# Changing a minibinder against YciE

The target is the ferritin-like metal-binding protein YciE from Neolewinella.

Target sequence: MKNLQGLLEHQLRDLYSAEGQYAEILPKMVAAASDSKLKAMFTDHLKQTKSQQDRVRQLLEDIDVKPGGVKCEAMAGLIKECQGMIDEDTTAAVKDAGLIAEAQRCEHYEISGYGTATKYAMTLGHDDMVEVLDAILDEESRFDEELNDLAIQEINQKAV

Starting binder sequence: DPYAELRRRTLEEAARYYREIAALGQEEGPLLWLGILAERLEKAEDEKKFFRLQRLIERLFERFDRVLAAAAQ

The two are predicted to dock like this:
Amino acid sequence: MKNLQGLLEHQLRDLYSAEGQYAEILPKMVAAASDSKLKAMFTDHLKQTKSQQDRVRQLLEDIDVKPGGVKCEAMAGLIKECQGMIDEDTTAAVKDAGLIAEAQRCEHYEISGYGTATKYAMTLGHDDMVEVLDAILDEESRFDEELNDLAIQEINQKAV
Amino acid sequence: DPYAELRRRTLEEAARYYREIAALGQEEGPLLWLGILAERLEKAEDEKKFFRLQRLIERLFERFDRVLAAAAQ
């Protein structure tokens, strides 16, 4: 890649892959969670994740770039850790706490990725793309805050 | 080339915007994007691809109109 536009296109394809991988593990995280609020949060976030991937696909198509063909290795590693937490022999309470921790790591990876893509888009003058990426970034930030609140207020204490 | 006239006019207009904006010594990122889009538009043969690229270029023109208006004040 030769310029900032090339970096932006790569970041968007990487995020497309990351969202797809996250959408694949979220149903398993729903099944592994015991707390009803946590199950509902993962279920709702699966819907957000699918919508986010579709919006990233549309952004790529809007700039005449094929989505796909890039595998996000960072998310692949995080998903392996999510699966490891799912498979670990723990109490229900410890599992719930661990699943939140793994989900928040995925969220912060995505917050970083969308933040970076947003800054590239701003520099390049992709004004409409900035609006879409900012909206996704806000959704990821809000979900992370909700996970953090549930962990602090309810989940982690049960695992002591 | 069924889009030859529109392609030619769009590329000519892009060249004018490029010169005017570059003369201001700002907007280097948007100018890079304009150059990339112009190159892609010149090579575009598919109707959907052509009009998608043309729309992106026109959005940059809208941005550049605002930049030029601000510089005139």
């Amino acid at each position: 890649m030769k310029n900032l536009q090339g970096l932006l296109e790569h970041q968007l394809r990487d995020l497309y892959s990351a969202e797809g991988q996250y959408a694949e593990i979220l149903p398993k995280m729903v099944a592994a969670a015991s707390d009803s609020k946590l199950k509902a949060m993962f279920t709702d976030h699966l819907k957000q994740t699918k919508s986010q991937q579709d919006r990233v696909r549309q952004l790529l198509e809007d700039i005449d770039v094929k989505p796909g063909g890039v595998k996000c290795e960072a998310m692949a590693g995080l998903i392996k850790e999510c699966q490891g937490m799912i498979d670990e022999d723990t109490t229900a309470a410890v599992k719930d706490a661990g699943l939140i921790a793994e989900a928040q790591r995925c969220e912060h990876y995505e917050i970083s990725g969308y933040g970076t893509a947003t800054k590239y888009a701003m520099t390049l003058g992709h004004d409409d793309m900035v609006e879409v990426l900012d909206a996704i970034l806000d959704e990821e930030s809000r979900f992370d805050e909700e996970l953090n609140d549930l962990a602090i207020q309810e989940i982690n204490q049960k695992a002591v | 080339d069924p889009y030859a006239e529109l392609r030619r006019r769009t590329l000519e207009e892009a060249a004018r915007y490029y010169r005017e904006i570059a003369a201001l010594g700002q907007e280097e990122g948007p100018l890079l994007w304009l150059g990339i889009l112009a190159e892609r538009l010149e090579k575009a043969e598919d109707e959907k691809k052509f009009f998608r690229l043309q729309r992106l270029i026109e959005r940059l023109f809208e941005r550049f109109d605002r930049v030029l208006a601000a510089a005139a004040q």

All structures and binding effects described here are computed, not measured.

1. Briefly, what is L32V predicted to do to binding? It impairs it. Leu32, in the binder's second helix, rests against target Asn3, while the mutant cannot be placed reliably on the target. Valine may be too short to keep that contact. The starting design remains the incumbent, the best so far and the basis for the next mutant.

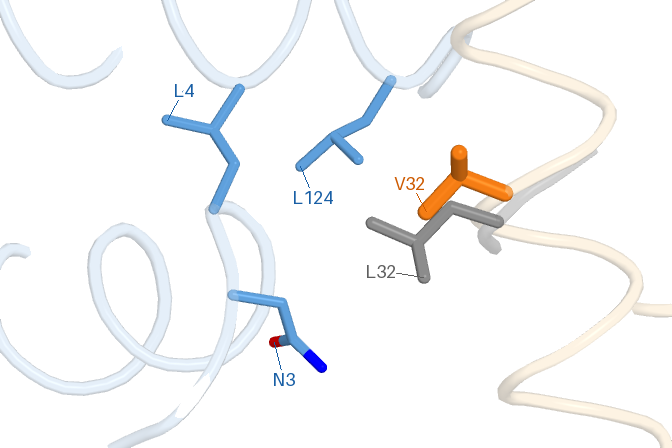
L32V near target Asn3, Leu4 and Leu124, with the old side chain gray, the new one orange and target residues blue. Here and below, any dashes link polar atoms that lie close in one sampled model; a bond that most other predictions lack is treated as absent in the text.

2. Would L56R be expected to give a better binder? No, a worse one. Leu56, in the binder's third helix, lies against target Ile63, and with arginine no dependable binding arrangement emerges. A long, charged side chain probably suits this hydrophobic contact poorly.

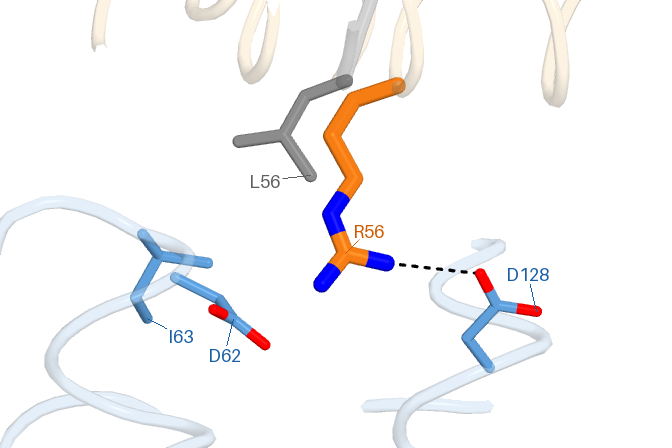
L56R with target Asp62, Ile63 and Asp128.

3. Does W33H make the design a weaker binder in the prediction? Yes, weaker. Trp33, in the binder's second helix, contacts target Gln5, Ile63 and His126, and hydrogen-bonds to His126. The smaller, more polar histidine may be a poor substitute, but the mutant's placement is too uncertain to show why.

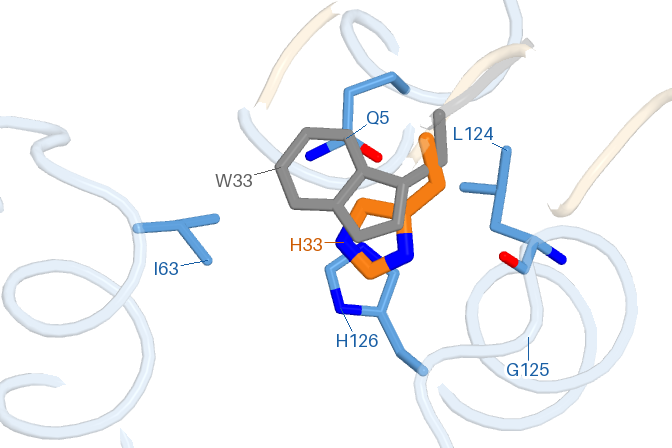
W33H with target Gln5, Ile63, Leu124 and His126.

4. Does P30T disrupt the modelled association with the target? Yes, it does. Pro30, early in the binder's second helix, sits against target Leu124, whereas the mutant has no clear docking position. Proline's rigid, nonpolar ring plausibly suits that leucine better than threonine does.

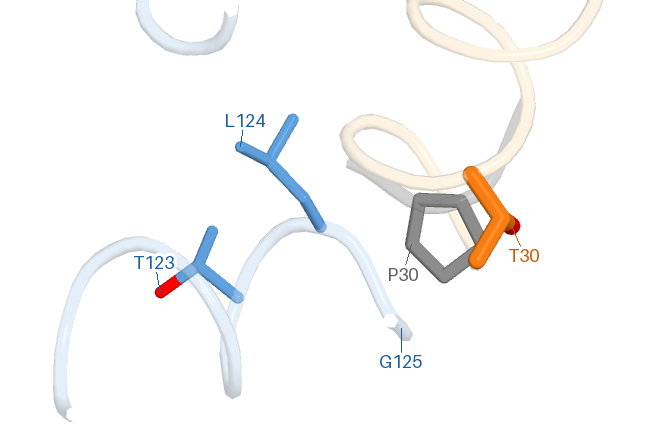
P30T with target Thr123, Leu124 and Gly125.

5. Does R66H weaken predicted binding? No, binding looks unaffected. Arg66, in the binder's third helix, forms a salt bridge with target Asp127. The result suggests that this bridge matters little, although the mutant's own contacts cannot be established. The incumbent keeps arginine.

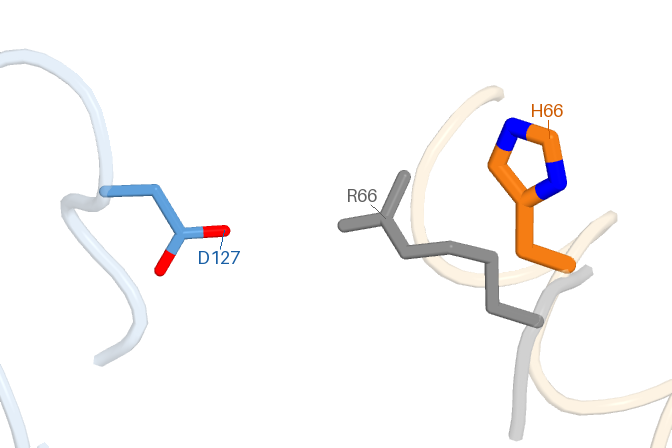
R66H with target Asp127.

6. What is the computed effect of L32F on binding? It impairs it. Binder Leu32 meets target Asn3, and an aromatic ring in its place leaves the complex poorly defined. Since the smaller valine also loses ground, this site seems to prefer leucine's size and shape.

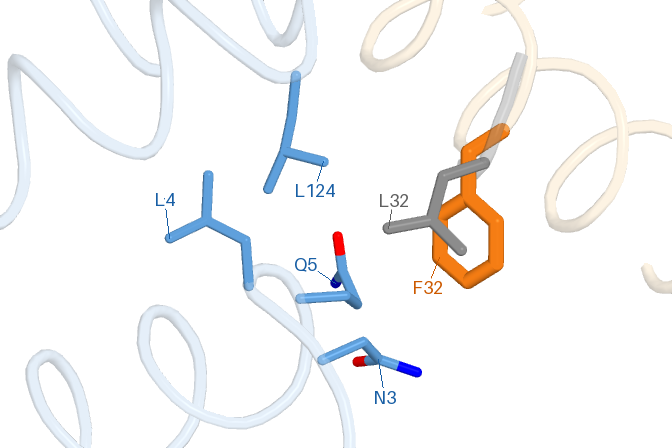
L32F with target Asn3, Leu4, Gln5 and Leu124.

7. Would R40N be predicted to bind better than the incumbent? No, worse. From the binder's second helix, Arg40 makes a salt bridge with target Glu9 and a hydrogen bond to the backbone of target Ile63. The mutant finds no convincing fit, probably because asparagine lacks the charge and reach for that dual role.

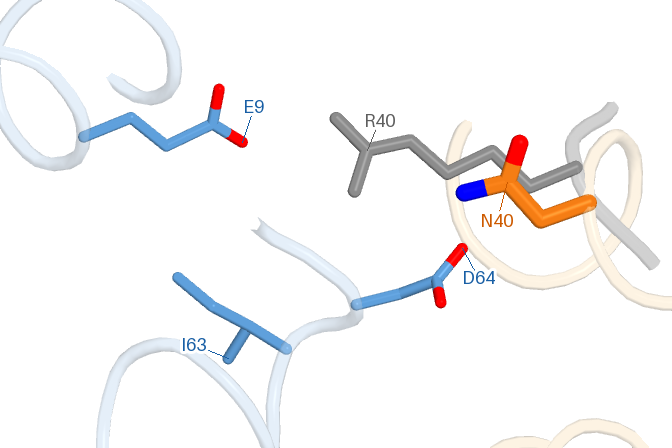
R40N with target Glu9, Ile63 and Asp64.

8. Is W33A expected to make a weaker binder? No, a far stronger one. Alanine gives up tryptophan's packing and hydrogen bond, and only grazes target Gln5, Leu124 and His126. However, binder Leu37 now meets target Ile63, and binder Arg52 trades its hydrogen bond to the backbone of target Glu61 for salt bridges with Glu61 and Asp62. Removing the bulky ring may let the helices settle better against the target. This mutant becomes the incumbent.

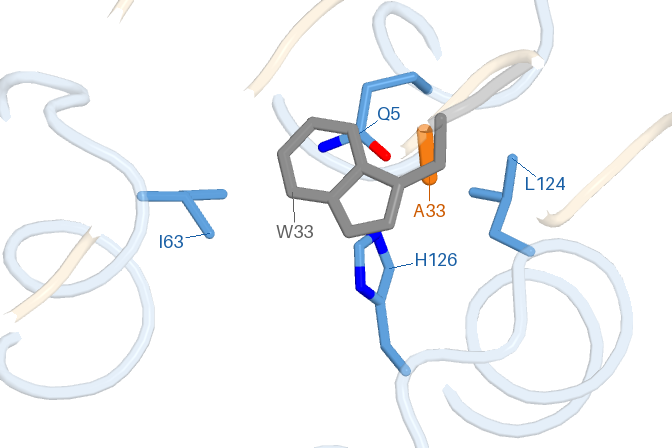
W33A with target Gln5, Ile63, Leu124 and His126.

9. Is L53N predicted to disrupt association? Yes, severely. In the incumbent, Leu53 of the third helix presses against target Ile63 and Asp64, but the mutant yields no trustworthy complex. A polar amide likely cannot replace leucine's hydrophobic packing beside Ile63.

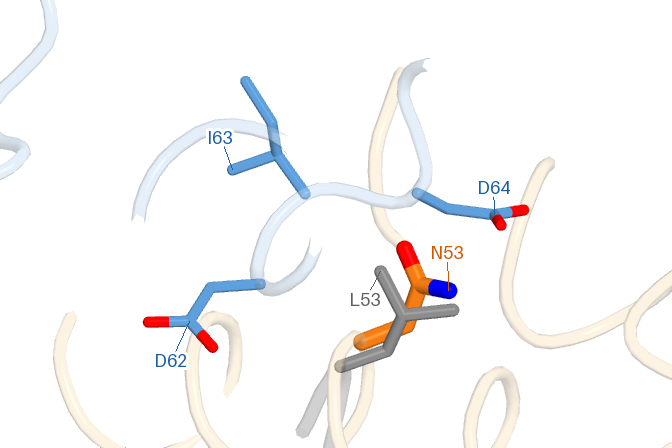
L53N with target Asp62, Ile63 and Asp64.

10. Does A33V weaken modelled binding? Yes, greatly. Binder Ala33 lightly brushes target Gln5, Leu124 and His126, and with valine the binder's position becomes uncertain. Even a small branched side chain may crowd this spot, and valine is also less favorable in a helix.

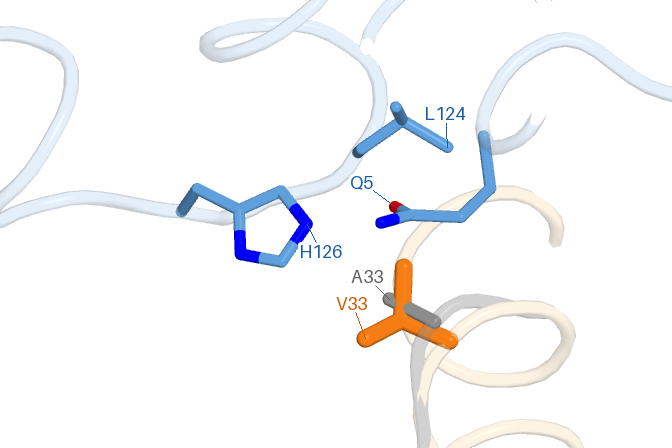
A33V with target Gln5, Leu124 and His126.

11. In short, how does R40L affect predicted binding? It impairs it badly. Leucine's side chain can reproduce neither Arg40's salt bridge to target Glu9 nor its hydrogen bond to the target's Ile63 backbone, and no reliable fit appears. With asparagine also worse, the position seems to need a long, positively charged donor.

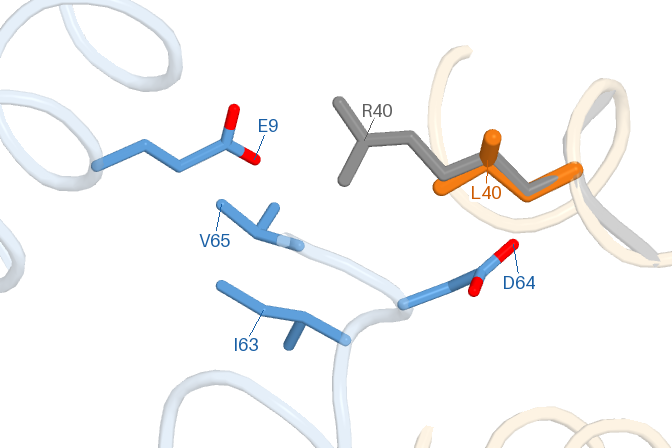
R40L laid onto the incumbent's pose, with target Glu9, Ile63, Asp64 and Val65.

12. Would ordering I36V be expected to yield a better binder? No, an equivalent one. Either side chain at this second-helix position lies against target Gln5, so isoleucine's extra carbon appears dispensable. Binder Leu32 gains contact with target Gln5 and Leu124, without evident benefit. Ile36 stays.

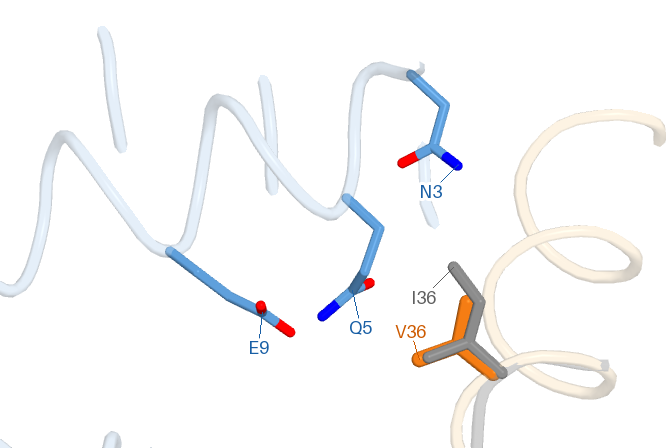
I36V with target Asn3, Gln5 and Glu9.

13. Does R66K make a weaker binder in the model? No, binding is about unchanged. In the incumbent, Arg66 only skims target Asp127, and lysine holds no lasting target contact, while binder Pro30 picks up target Gly125. Together with the histidine result, this suggests a peripheral position. The change is not kept.

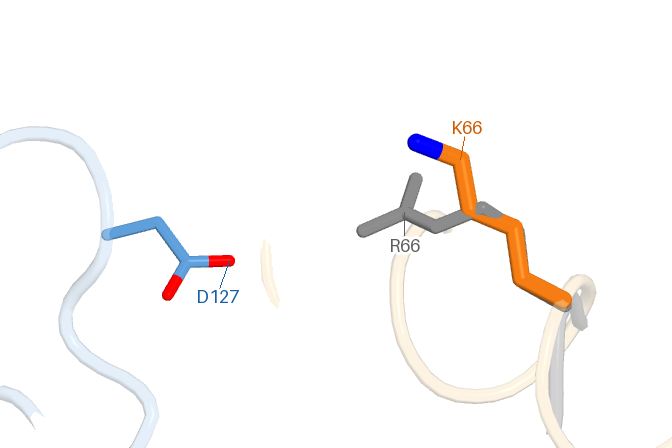
R66K with target Asp127.

14. Does R59W disrupt the computed association? Yes, strongly. Arg59, in the binder's third helix, lies along target Asp128 and forms a salt bridge with it. The mutant cannot be positioned with confidence, plausibly because tryptophan removes the complementary charge and adds rigid bulk.

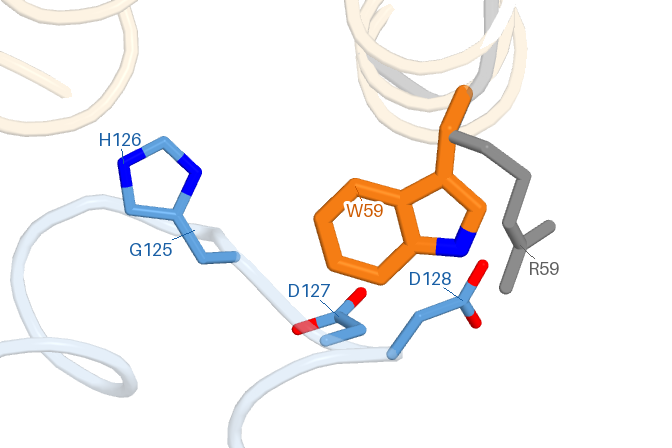
R59W laid onto the incumbent's pose, with target Gly125, His126, Asp127 and Asp128.

15. Is A33R predicted to weaken binding? Yes, by a wide margin. Alanine's light touch on target Gln5, Leu124 and His126 gives way to an ill-defined complex. Alanine outperforms tryptophan, histidine, valine and arginine here, which suggests that small size is what counts.

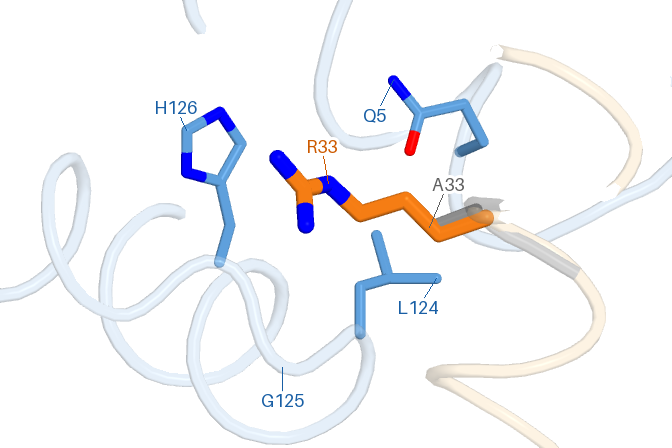
A33R with target Gln5, Leu124, Gly125 and His126.

16. Briefly, what does R52N do to modelled binding? It improves it. Arg52, in the binder's third helix, contacts target Glu61 and Asp62 through both packing and salt bridges. Asparagine keeps only the packing against Asp62, while binder Lys48 gains a salt bridge with Glu61. The shorter side chain may fit more easily as lysine takes over some charge pairing. R52N joins W33A in the incumbent.

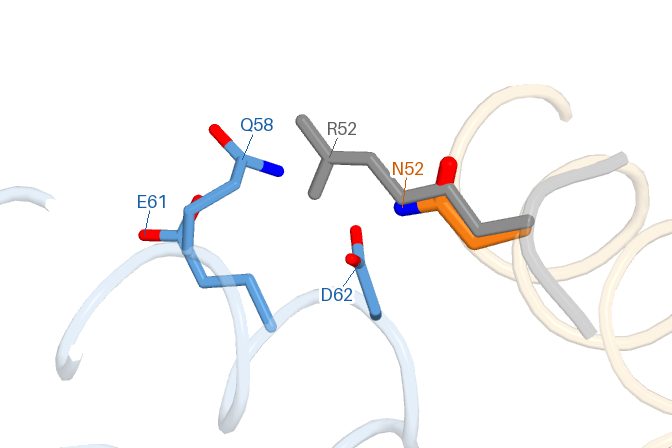
R52N with target Gln58, Glu61 and Asp62.

17. Would L56V give a better predicted binder than the incumbent? Yes, a better one. Valine, like leucine, sits against target Asp62 and Ile63, and binder Asn52 gains a hydrogen bond to the backbone of target Glu61. Unlike the earlier arginine, a compact nonpolar side chain may let the helix draw closer while preserving hydrophobic contact. L56V is carried forward.

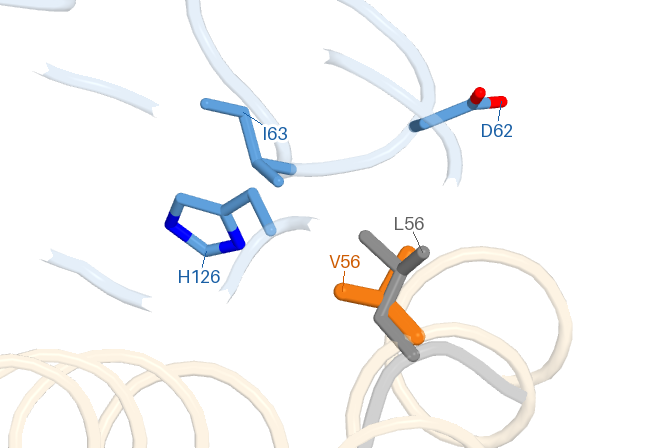
L56V with target Asp62, Ile63 and His126.

18. Is R55L expected to make the binder weaker? No, binding is much the same. Arg55, in the binder's third helix, forms a salt bridge with target Asp62, whereas leucine makes no persistent target contact. The bridge may add little, as is common for charge pairs that compete with water. The incumbent retains Arg55.

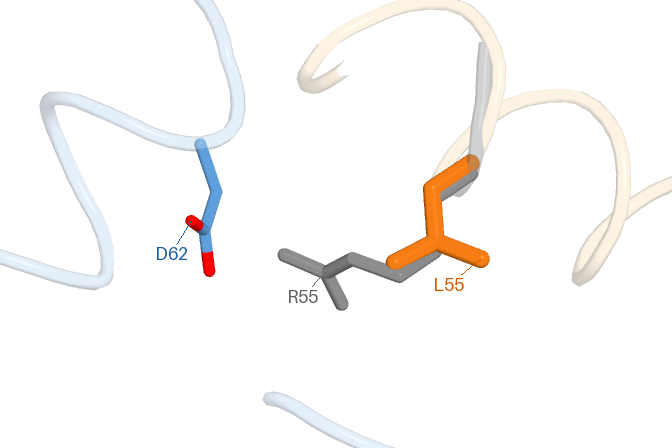
R55L with target Asp62.

19. Does L60K disrupt the predicted association? Yes, severely. Leu60, in the binder's third helix, makes only glancing contact with target Leu124 and Gly125, yet the mutant has no dependable placement. Those contacts alone do not explain so large a loss. Lysine might bury a charge or disturb the binder's own packing.

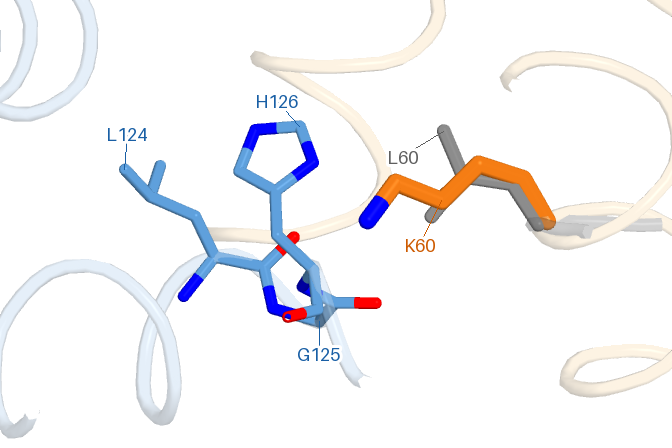
L60K laid onto the incumbent's pose, with target Leu124, Gly125 and His126.

The best design overall carries W33A, R52N and L56V. It is predicted to bind far better than the starting design, and its interface is modelled with confidence.

Final binder sequence: DPYAELRRRTLEEAARYYREIAALGQEEGPLLALGILAERLEKAEDEKKFFNLQRVIERLFERFDRVLAAAAQ

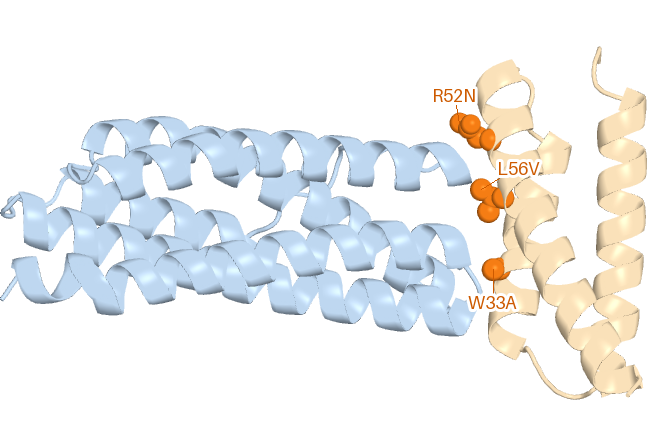
The final complex, with the target pale blue, the binder pale orange and the side chains from W33A, R52N and L56V as orange spheres.

Against this target, the predictions favor hydrophobic side chains around target Ile63, supplied by binder Leu37, Leu53 and Val56. They also favor arginine at binder positions 40 and 59, facing target Glu9 and Asp128. Binder Pro30 and Leu32 fare better than the replacements tried, against target Leu124 and Asn3 respectively. Smaller side chains are preferred in particular places on the binder: above all alanine at 33, then asparagine at 52 and valine at 56.

Binder positions 36, 55 and 66 tolerate the changes tried. Binder Lys49 and Arg63 pair with target Asp64 and Asp127, but their importance is untested. The predictions argue against bulk at binder position 33, polar or charged side chains at 53, 56 and 60, and loss of the positive charge at 40 or 59.